# Editing an antibody against a Streptomyces acyl carrier protein

A lysine on one helix of the target, an acyl carrier protein from an unclassified Streptomyces, lay where the two chains of the starting antibody Fv met. The structures and outcomes described here were computed with a structural model and, though plausible, have not been checked by experiment.

Target sequence: MWDERFEYVLRGSLPYPDVDVEFRTDTDLRDLGLDSLGVVDLLAELEKIYRVNCMDLVLDAENLTRVGDLWQVVRRSREKQRDAAA

Starting antibody, numbered sequentially along each chain: VH: QVQLQQSGPELVRPGASVKISCKASGYTSTEIDFNWVKQRPGQGLEWIGWIFLEDGLTKYNEKFKGKATLTVDKSSSTAFMQLSSLTSEDSAVYFCATSFVQILQYWGQGTTVTVSS VL: DIVMTQAAFSNPVTLGTSASISCRSSKSLLYSSGKNELYWYLQRPGQSPQLLIYRASNRHSGVPDRFSGSGSGTDFALRISRVEAEDVGVYYCGQSLEDPYTFGTGTKLELK

The predicted pose of the binder on its target:
């Protein structure tokens, strides 16, 4: 399950401010109104907020279609950073 | 209602060290930064660095590397800043400020450090 | 380092009229989807800074709607309509786009 920062960034990145949309791991990003440029912008914002580099882990853009996919990229990037700092 | 309480004023000699604290209350998450900001009399604001409460990760303004050391106690939601090798240039008010997603939302009352010979 | 530039003083204003405070950054603060990492703070005499506006145009909780922020890229402004005596103090712009975070030198709001 993702944290408050992920929720904040995702809501702030939607093209139309929408009422209390509930995000699920299987929620399709295109159903939220995000095109490929919007997903790239969202990834850039996630990198800034989490202070990680996600682009090295985005090997297949076709696999970034759901909210859960984005969270997994962020989570793995955080784990990589924590391992390097140890 | 988030509140930040900083430790009291410090009067110290040149060459000494001082450690000041900032306790945050009213947060339910540890995914916040503590930021430290210096303000000399009649001057503006200078960012010293941040420390992430959850894991202790830090970033320093290069100007303050070697001068300031940031630590946290996660269980008490308290941040600390140690200033070393004090000189008159270190006499200032030091603020802590907490941020969520890099927005410095809440500020402590400030801690005055006076370095006098 | 991103340099934030402000004039030291605003034009003096009469209570109940409007004031405008400018801020210029040495680098664009626009980072994604129309978002600018530009912040406005007020420091009243003897007090800590307090957040007024975040990300160029959003009022922080509890800030009166007579405060508004505008601008994008490198040029930003804070507008205060119907200036009240409690608005006297020093206004700082600041950025958190890049480390080190930096602030303008502050603009003192003066009343006639």

That lysine, K48, was held by heavy-chain Q102 and light-chain Y31, E37 and S96. Nearby, heavy-chain F100 and V101 lay against target R5 and Y8. Each step was compared with the working design, the best one so far.

## Step 1: heavy-chain Q105D, light-chain Y101P

Heavy-chain Q105D with light-chain Y101P was inferior by the score and was dropped. The first position had no steady target contact, and the second only grazed target R51, before and after. Heavy-chain D33 moved its salt bridge from target R51 to R5, suggesting an indirect effect.

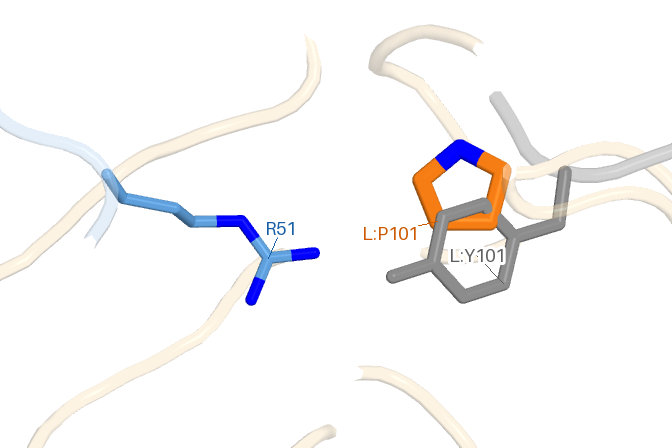
Light-chain Y101P near target R51, with the old side chain gray, the new one orange and the target residue blue. Throughout, dashed lines are the polar contacts of just the one model drawn; the description keeps to bonds found in a majority of the models.

## Step 2: heavy-chain D55T

Heavy-chain D55T was predicted to destabilize the complex severely and was discarded. The aspartate had made no lasting contact, and the variant could not be placed reliably, so the contacts did not explain the loss.

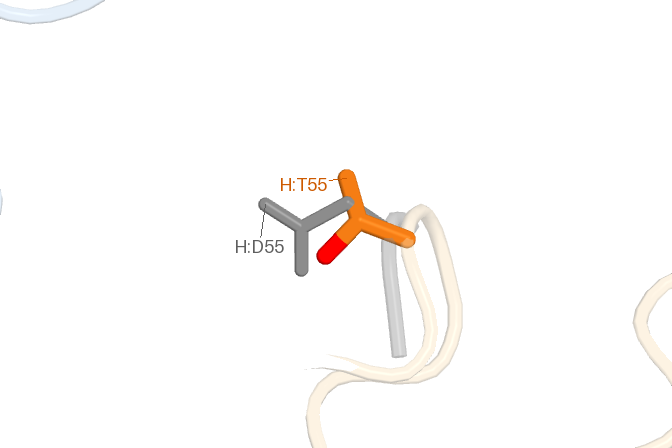
Heavy-chain D55T laid onto the earlier pose, with no target residue close enough to draw.

## Step 3: heavy-chain E54D, L104M

Heavy-chain E54D and L104M were computed to be favorable together and entered the working design. One shortened an acid in CDR-H2, and the other put a more flexible hydrophobic side chain in CDR-H3. Neither position steadily touched the target before or after, leaving the gain unexplained.

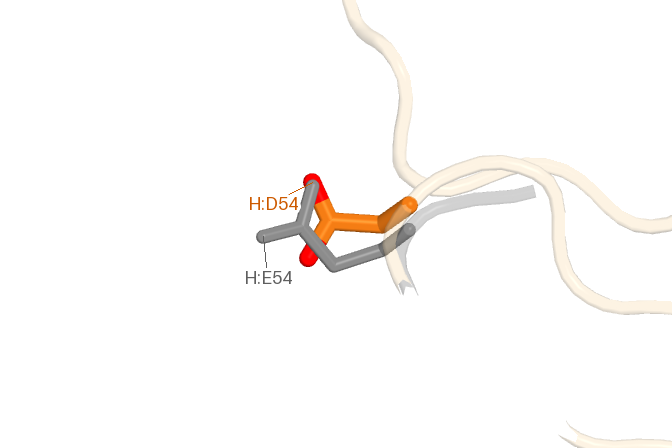
Heavy-chain E54D, with no target residue close enough to draw.

## Step 4: light-chain Y31W

Light-chain Y31W left predicted binding about the same and was not kept. Tyrosine had hydrogen-bonded to target E45 and rested against E45 and K48. Tryptophan stayed against K48 and bonded to the target A44 backbone. New contacts from light-chain S33 may have offset the salt bridges lost by light-chain K35 and E37.

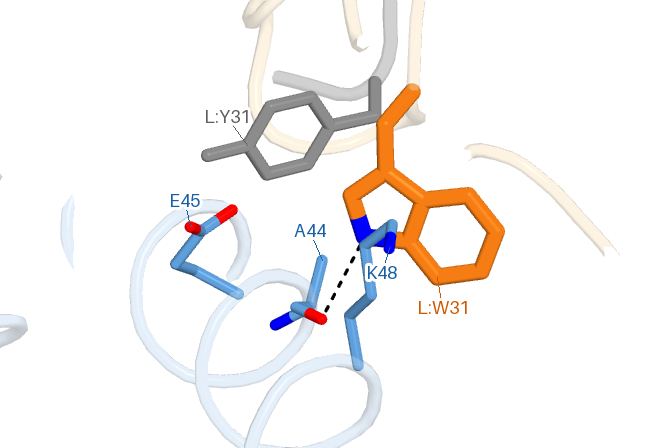
Light-chain Y31W beside target A44, E45 and K48.

## Step 5: heavy-chain E31L, Q102N, light-chain S32G

Heavy-chain E31L and Q102N with light-chain S32G were far inferior by the score and were dropped. The variant had no dependable binding geometry. Q102 had hydrogen-bonded to the side chain and backbone of target K48, which a shorter asparagine might not reach, but no single edit could be blamed.

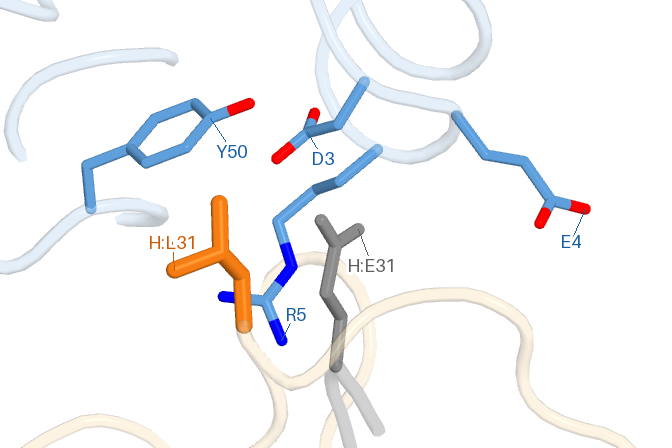
Heavy-chain E31L with target D3, E4, R5 and Y50.

## Step 6: heavy-chain E31T

With heavy-chain E31T, predicted binding was stronger, and the edit was kept. Glutamate had sat close to the like charge of target D3. Threonine still lay against target D3 and R5 and added a hydrogen bond to E4, as did heavy-chain S29. A neutral hydroxyl probably suited this acidic stretch better than another acid.

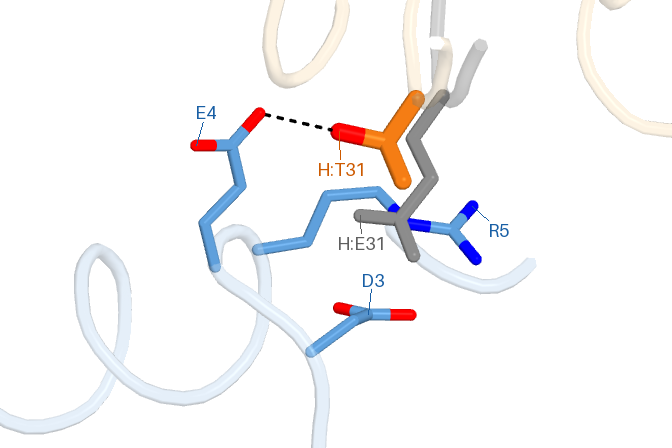
Heavy-chain E31T beside target D3, E4 and R5.

## Step 7: heavy-chain V101L

Heavy-chain V101L was computed to be highly unfavorable, so valine stayed. Both side chains touched target R5, Y8 and I49, but with leucine, heavy-chain Q102 lost its packing against I49. The longer side chain may have crowded a snug site and displaced its neighbor.

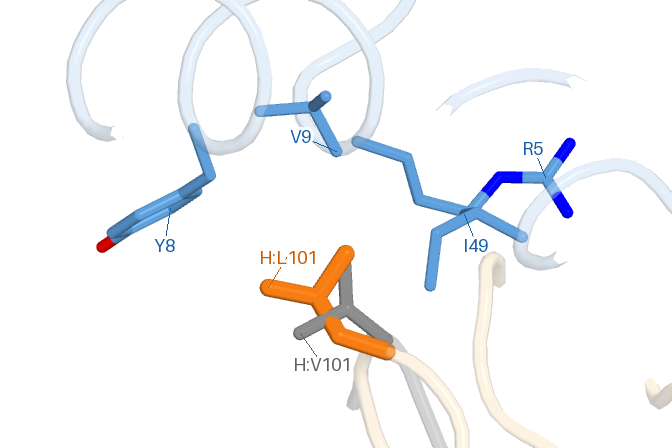
Heavy-chain V101L among target R5, Y8, V9 and I49.

## Step 8: light-chain R55Q

Predicted binding was much weaker with light-chain R55Q, which was discarded. Arginine had only brushed target Y8 and I49 in the working design, and glutamine brushed Y8. The cost may have been indirect: heavy-chain Q102 lost a hydrogen bond to the I49 backbone, and light-chain K35 stopped packing against target E45.

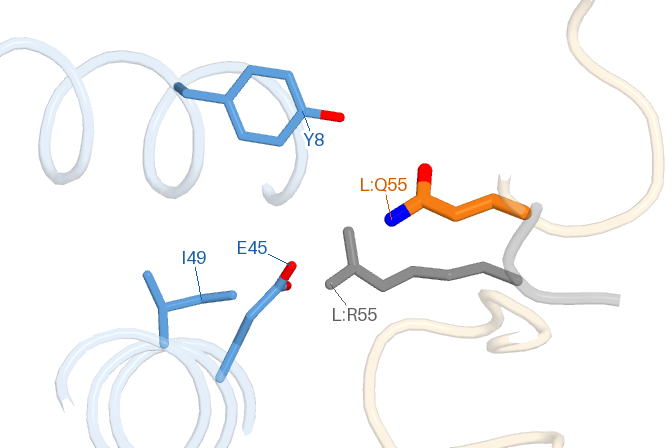
Light-chain R55Q near target Y8, E45 and I49.

## Step 9: light-chain Y31N, S32K, S33K

Light-chain Y31N, S32K and S33K were predicted to destabilize the complex greatly and were dropped. Asparagine gave up the ring's contact with target E45 and K48, K32 remained peripheral, and K33 reached target S13. Heavy-chain hydrogen bonds to target E4 and the K48 backbone also vanished, suggesting that the whole antibody had shifted.

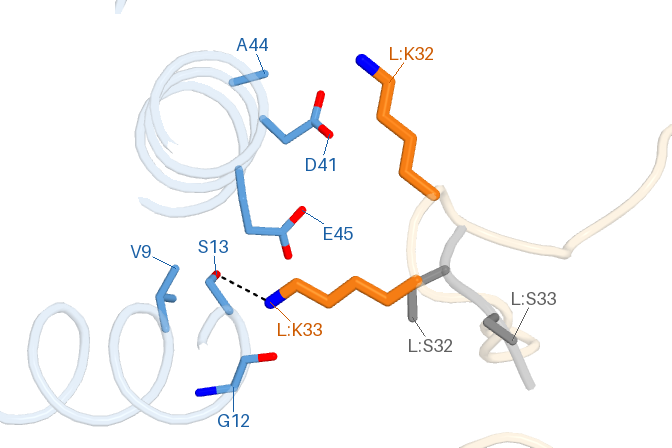
Light-chain S33K and S32K near target S13, D41, A44 and E45, with the old binder laid onto the new pose.

## Step 10: light-chain Y31T

Light-chain Y31T was level by the score, and tyrosine stayed. Threonine only grazed target E45, where the ring had covered E45 and K48. Changes elsewhere, including a salt bridge from heavy-chain D54 to target R5, may have compensated.

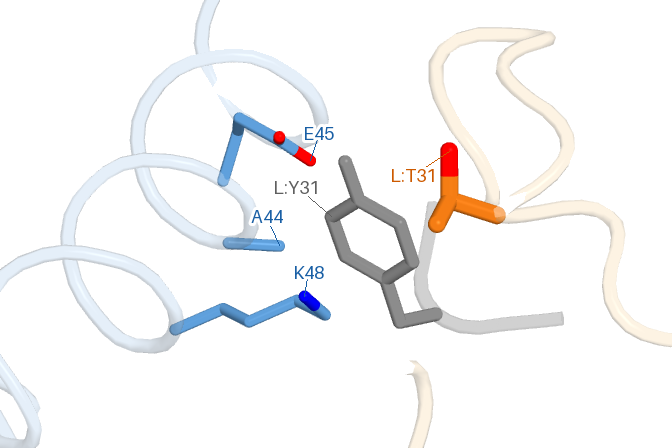
Light-chain Y31T beside target A44, E45 and K48.

## Step 11: light-chain Y31F

Light-chain Y31F was predicted to stabilize the complex and was carried forward. Phenylalanine kept the packing against target E45 and K48 and extended it to A44, while heavy-chain D54 gained a salt bridge to target R5. The tyrosine had lost its hydrogen bond to E45 in step 6, so a plain ring plausibly suited the alanine and the aliphatic stems of its charged neighbors.

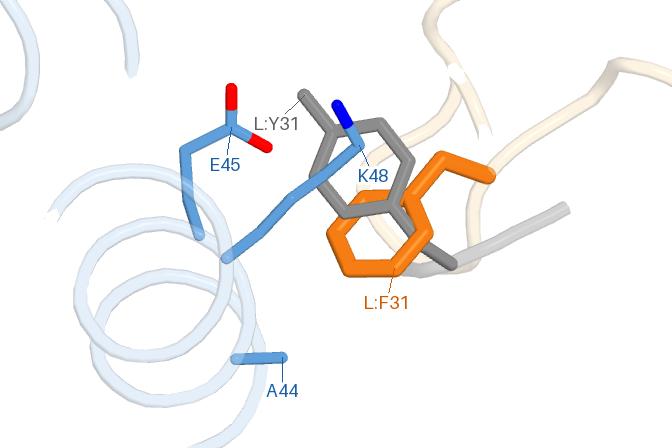
Light-chain Y31F beside target A44, E45 and K48.

## Step 12: light-chain F31I, S32A, S96E

Together, light-chain F31I, S32A and S96E were computed to be very unfavorable and were set aside. Isoleucine lost most of the ring's packing, and position 32 stayed marginal. E96 kept the backbone hydrogen bond to target K48, but light-chain E37 lost its salt bridge to that lysine, perhaps disturbed by the added acid.

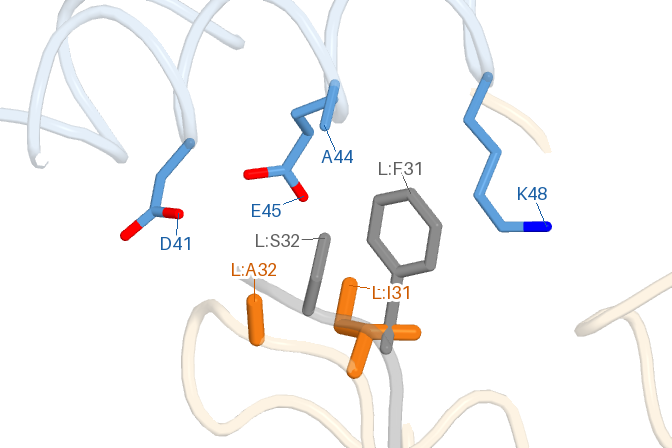
Light-chain F31I and S32A with target D41, A44, E45 and K48.

## Step 13: heavy-chain D55T, light-chain S96N

Heavy-chain D55T with light-chain S96N was computed to be about neutral and was not kept. D55 had by now formed salt bridges with target R78 and R82, which threonine scarcely reached. N96 preserved the backbone bond to target K48. The contrast with step 2 could reflect the changed background or the accompanying edit.

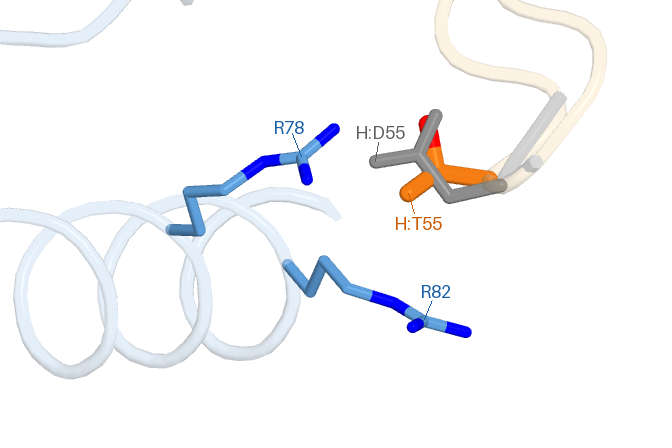
Heavy-chain D55T near target R78 and R82.

## Step 14: heavy-chain D33E, W50V, F52Q

Heavy-chain D33E, W50V and F52Q were superior by the score and joined the working design. The longer E33 made a salt bridge to target R51 that aspartate no longer formed. Both rings had lain against R51; now V50 hardly touched it, Q52 hydrogen-bonded to target R78, and heavy-chain L57 and K59 settled against R51. Polar partners seemed to suit these arginines, though no edit was tested alone.

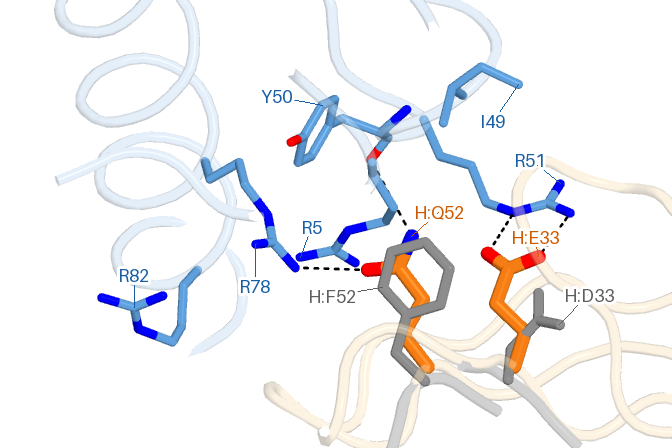
Heavy-chain F52Q and D33E with target residues including Y50, R51 and R78.

## Step 15: heavy-chain T31Y, L57I, light-chain K35R

Heavy-chain T31Y and L57I with light-chain K35R gave weaker predicted binding and were dropped. Tyrosine touched the same target residues as threonine, while position 57 moved from target R51 to R82. R35 kept the salt bridge to target E45 but brought positive charge near K48, possibly disrupting that lysine's pairing with light-chain E37, which was lost.

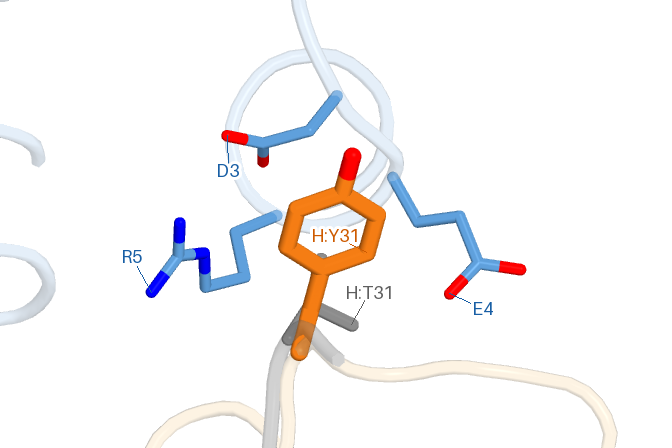
Heavy-chain T31Y beside target D3, E4 and R5.

## Step 16: light-chain K35N

Predicted binding hardly changed with light-chain K35N, so lysine stayed. Asparagine lost the salt bridge and packing with target E45, while light-chain S33 came against that glutamate. This ion pair was apparently dispensable.

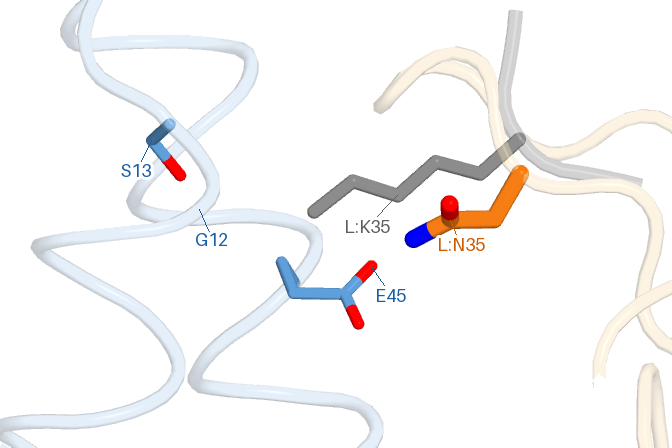
Light-chain K35N near target G12, S13 and E45.

## Step 17: heavy-chain S29R, T31I, Q52V

Heavy-chain S29R, T31I and Q52V were predicted to destabilize the complex and were discarded. Position 29 lost its hydrogen bond to target E4, although heavy-chain T30 and the I31 backbone supplied others. Valine could not replace glutamine's bond to target R78. Salt bridges from heavy-chain E33 and D54 to target R51 and R5, respectively, also disappeared, which may have added to the cost.

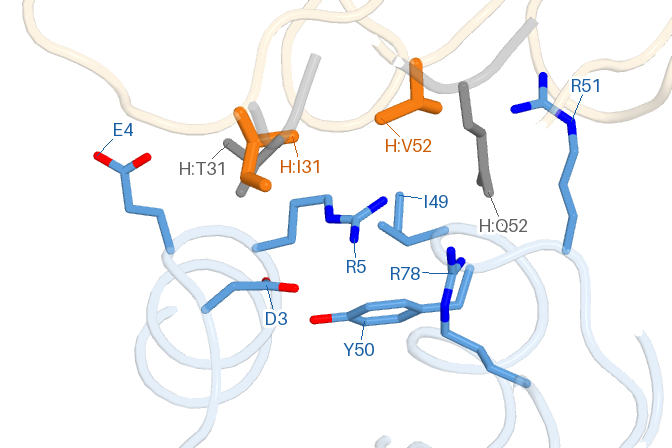
Heavy-chain T31I and Q52V with target residues including E4, R5, R51 and R78.

## Step 18: heavy-chain T31P, light-chain S96G, L97V

Heavy-chain T31P with light-chain S96G and L97V was inferior by the score and was not kept. All three positions retained their contacts. Light-chain K35 lost its salt bridge to target E45, but step 16 had tolerated that. Proline and glycine may instead have altered the loops' flexibility.

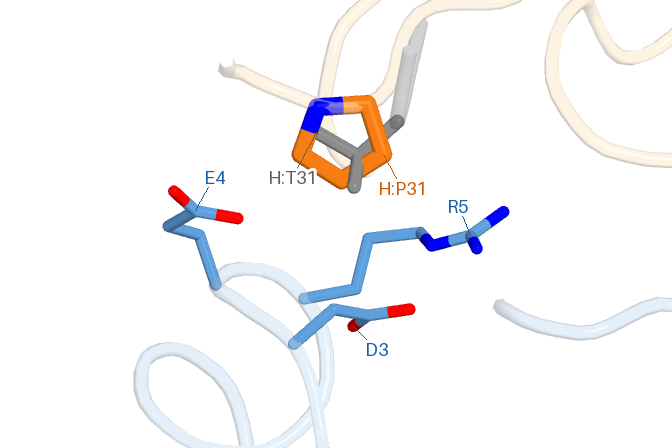
Heavy-chain T31P beside target D3, E4 and R5.

## The final design and what this target wants

The design from step 14 was the best overall, far superior to the start by the score and with a confidently predicted interface. It carried heavy-chain E31T, D33E, W50V, F52Q, E54D and L104M, and light-chain Y31F.

Final sequence: VH: QVQLQQSGPELVRPGASVKISCKASGYTSTTIEFNWVKQRPGQGLEWIGVIQLDDGLTKYNEKFKGKATLTVDKSSSTAFMQLSSLTSEDSAVYFCATSFVQIMQYWGQGTTVTVSS VL: DIVMTQAAFSNPVTLGTSASISCRSSKSLLFSSGKNELYWYLQRPGQSPQLLIYRASNRHSGVPDRFSGSGSGTDFALRISRVEAEDVGVYYCGQSLEDPYTFGTGTKLELK

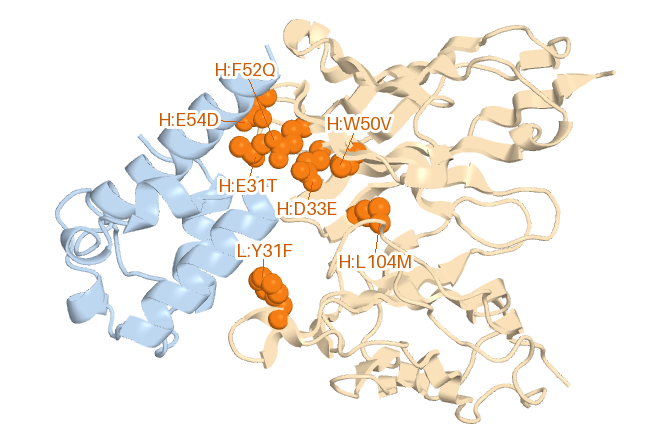
The final complex, with the target pale blue, the binder pale orange and side chains that differ from the start as orange spheres.

The predictions favored a close-fitting center, with heavy-chain F100 and a compact V101 against target R5 and Y8. Beside it, target K48 was held by the amide of heavy-chain Q102, the acid of light-chain E37 and the backbone of light-chain S96. At light-chain 31, phenylalanine did best against target A44, E45 and K48, while tryptophan and threonine only matched tyrosine.

At the edges, the predictions favored a small, neutral threonine at heavy-chain 31 beside target D3 and E4. Facing target R5, R51 and R78, they favored an acidic and polar set: heavy-chain E33, Q52, D54 and D55. They disfavored glutamate beside target D3, leucine at heavy-chain 101, and glutamine in place of light-chain R55, however slight that arginine's direct contact appeared.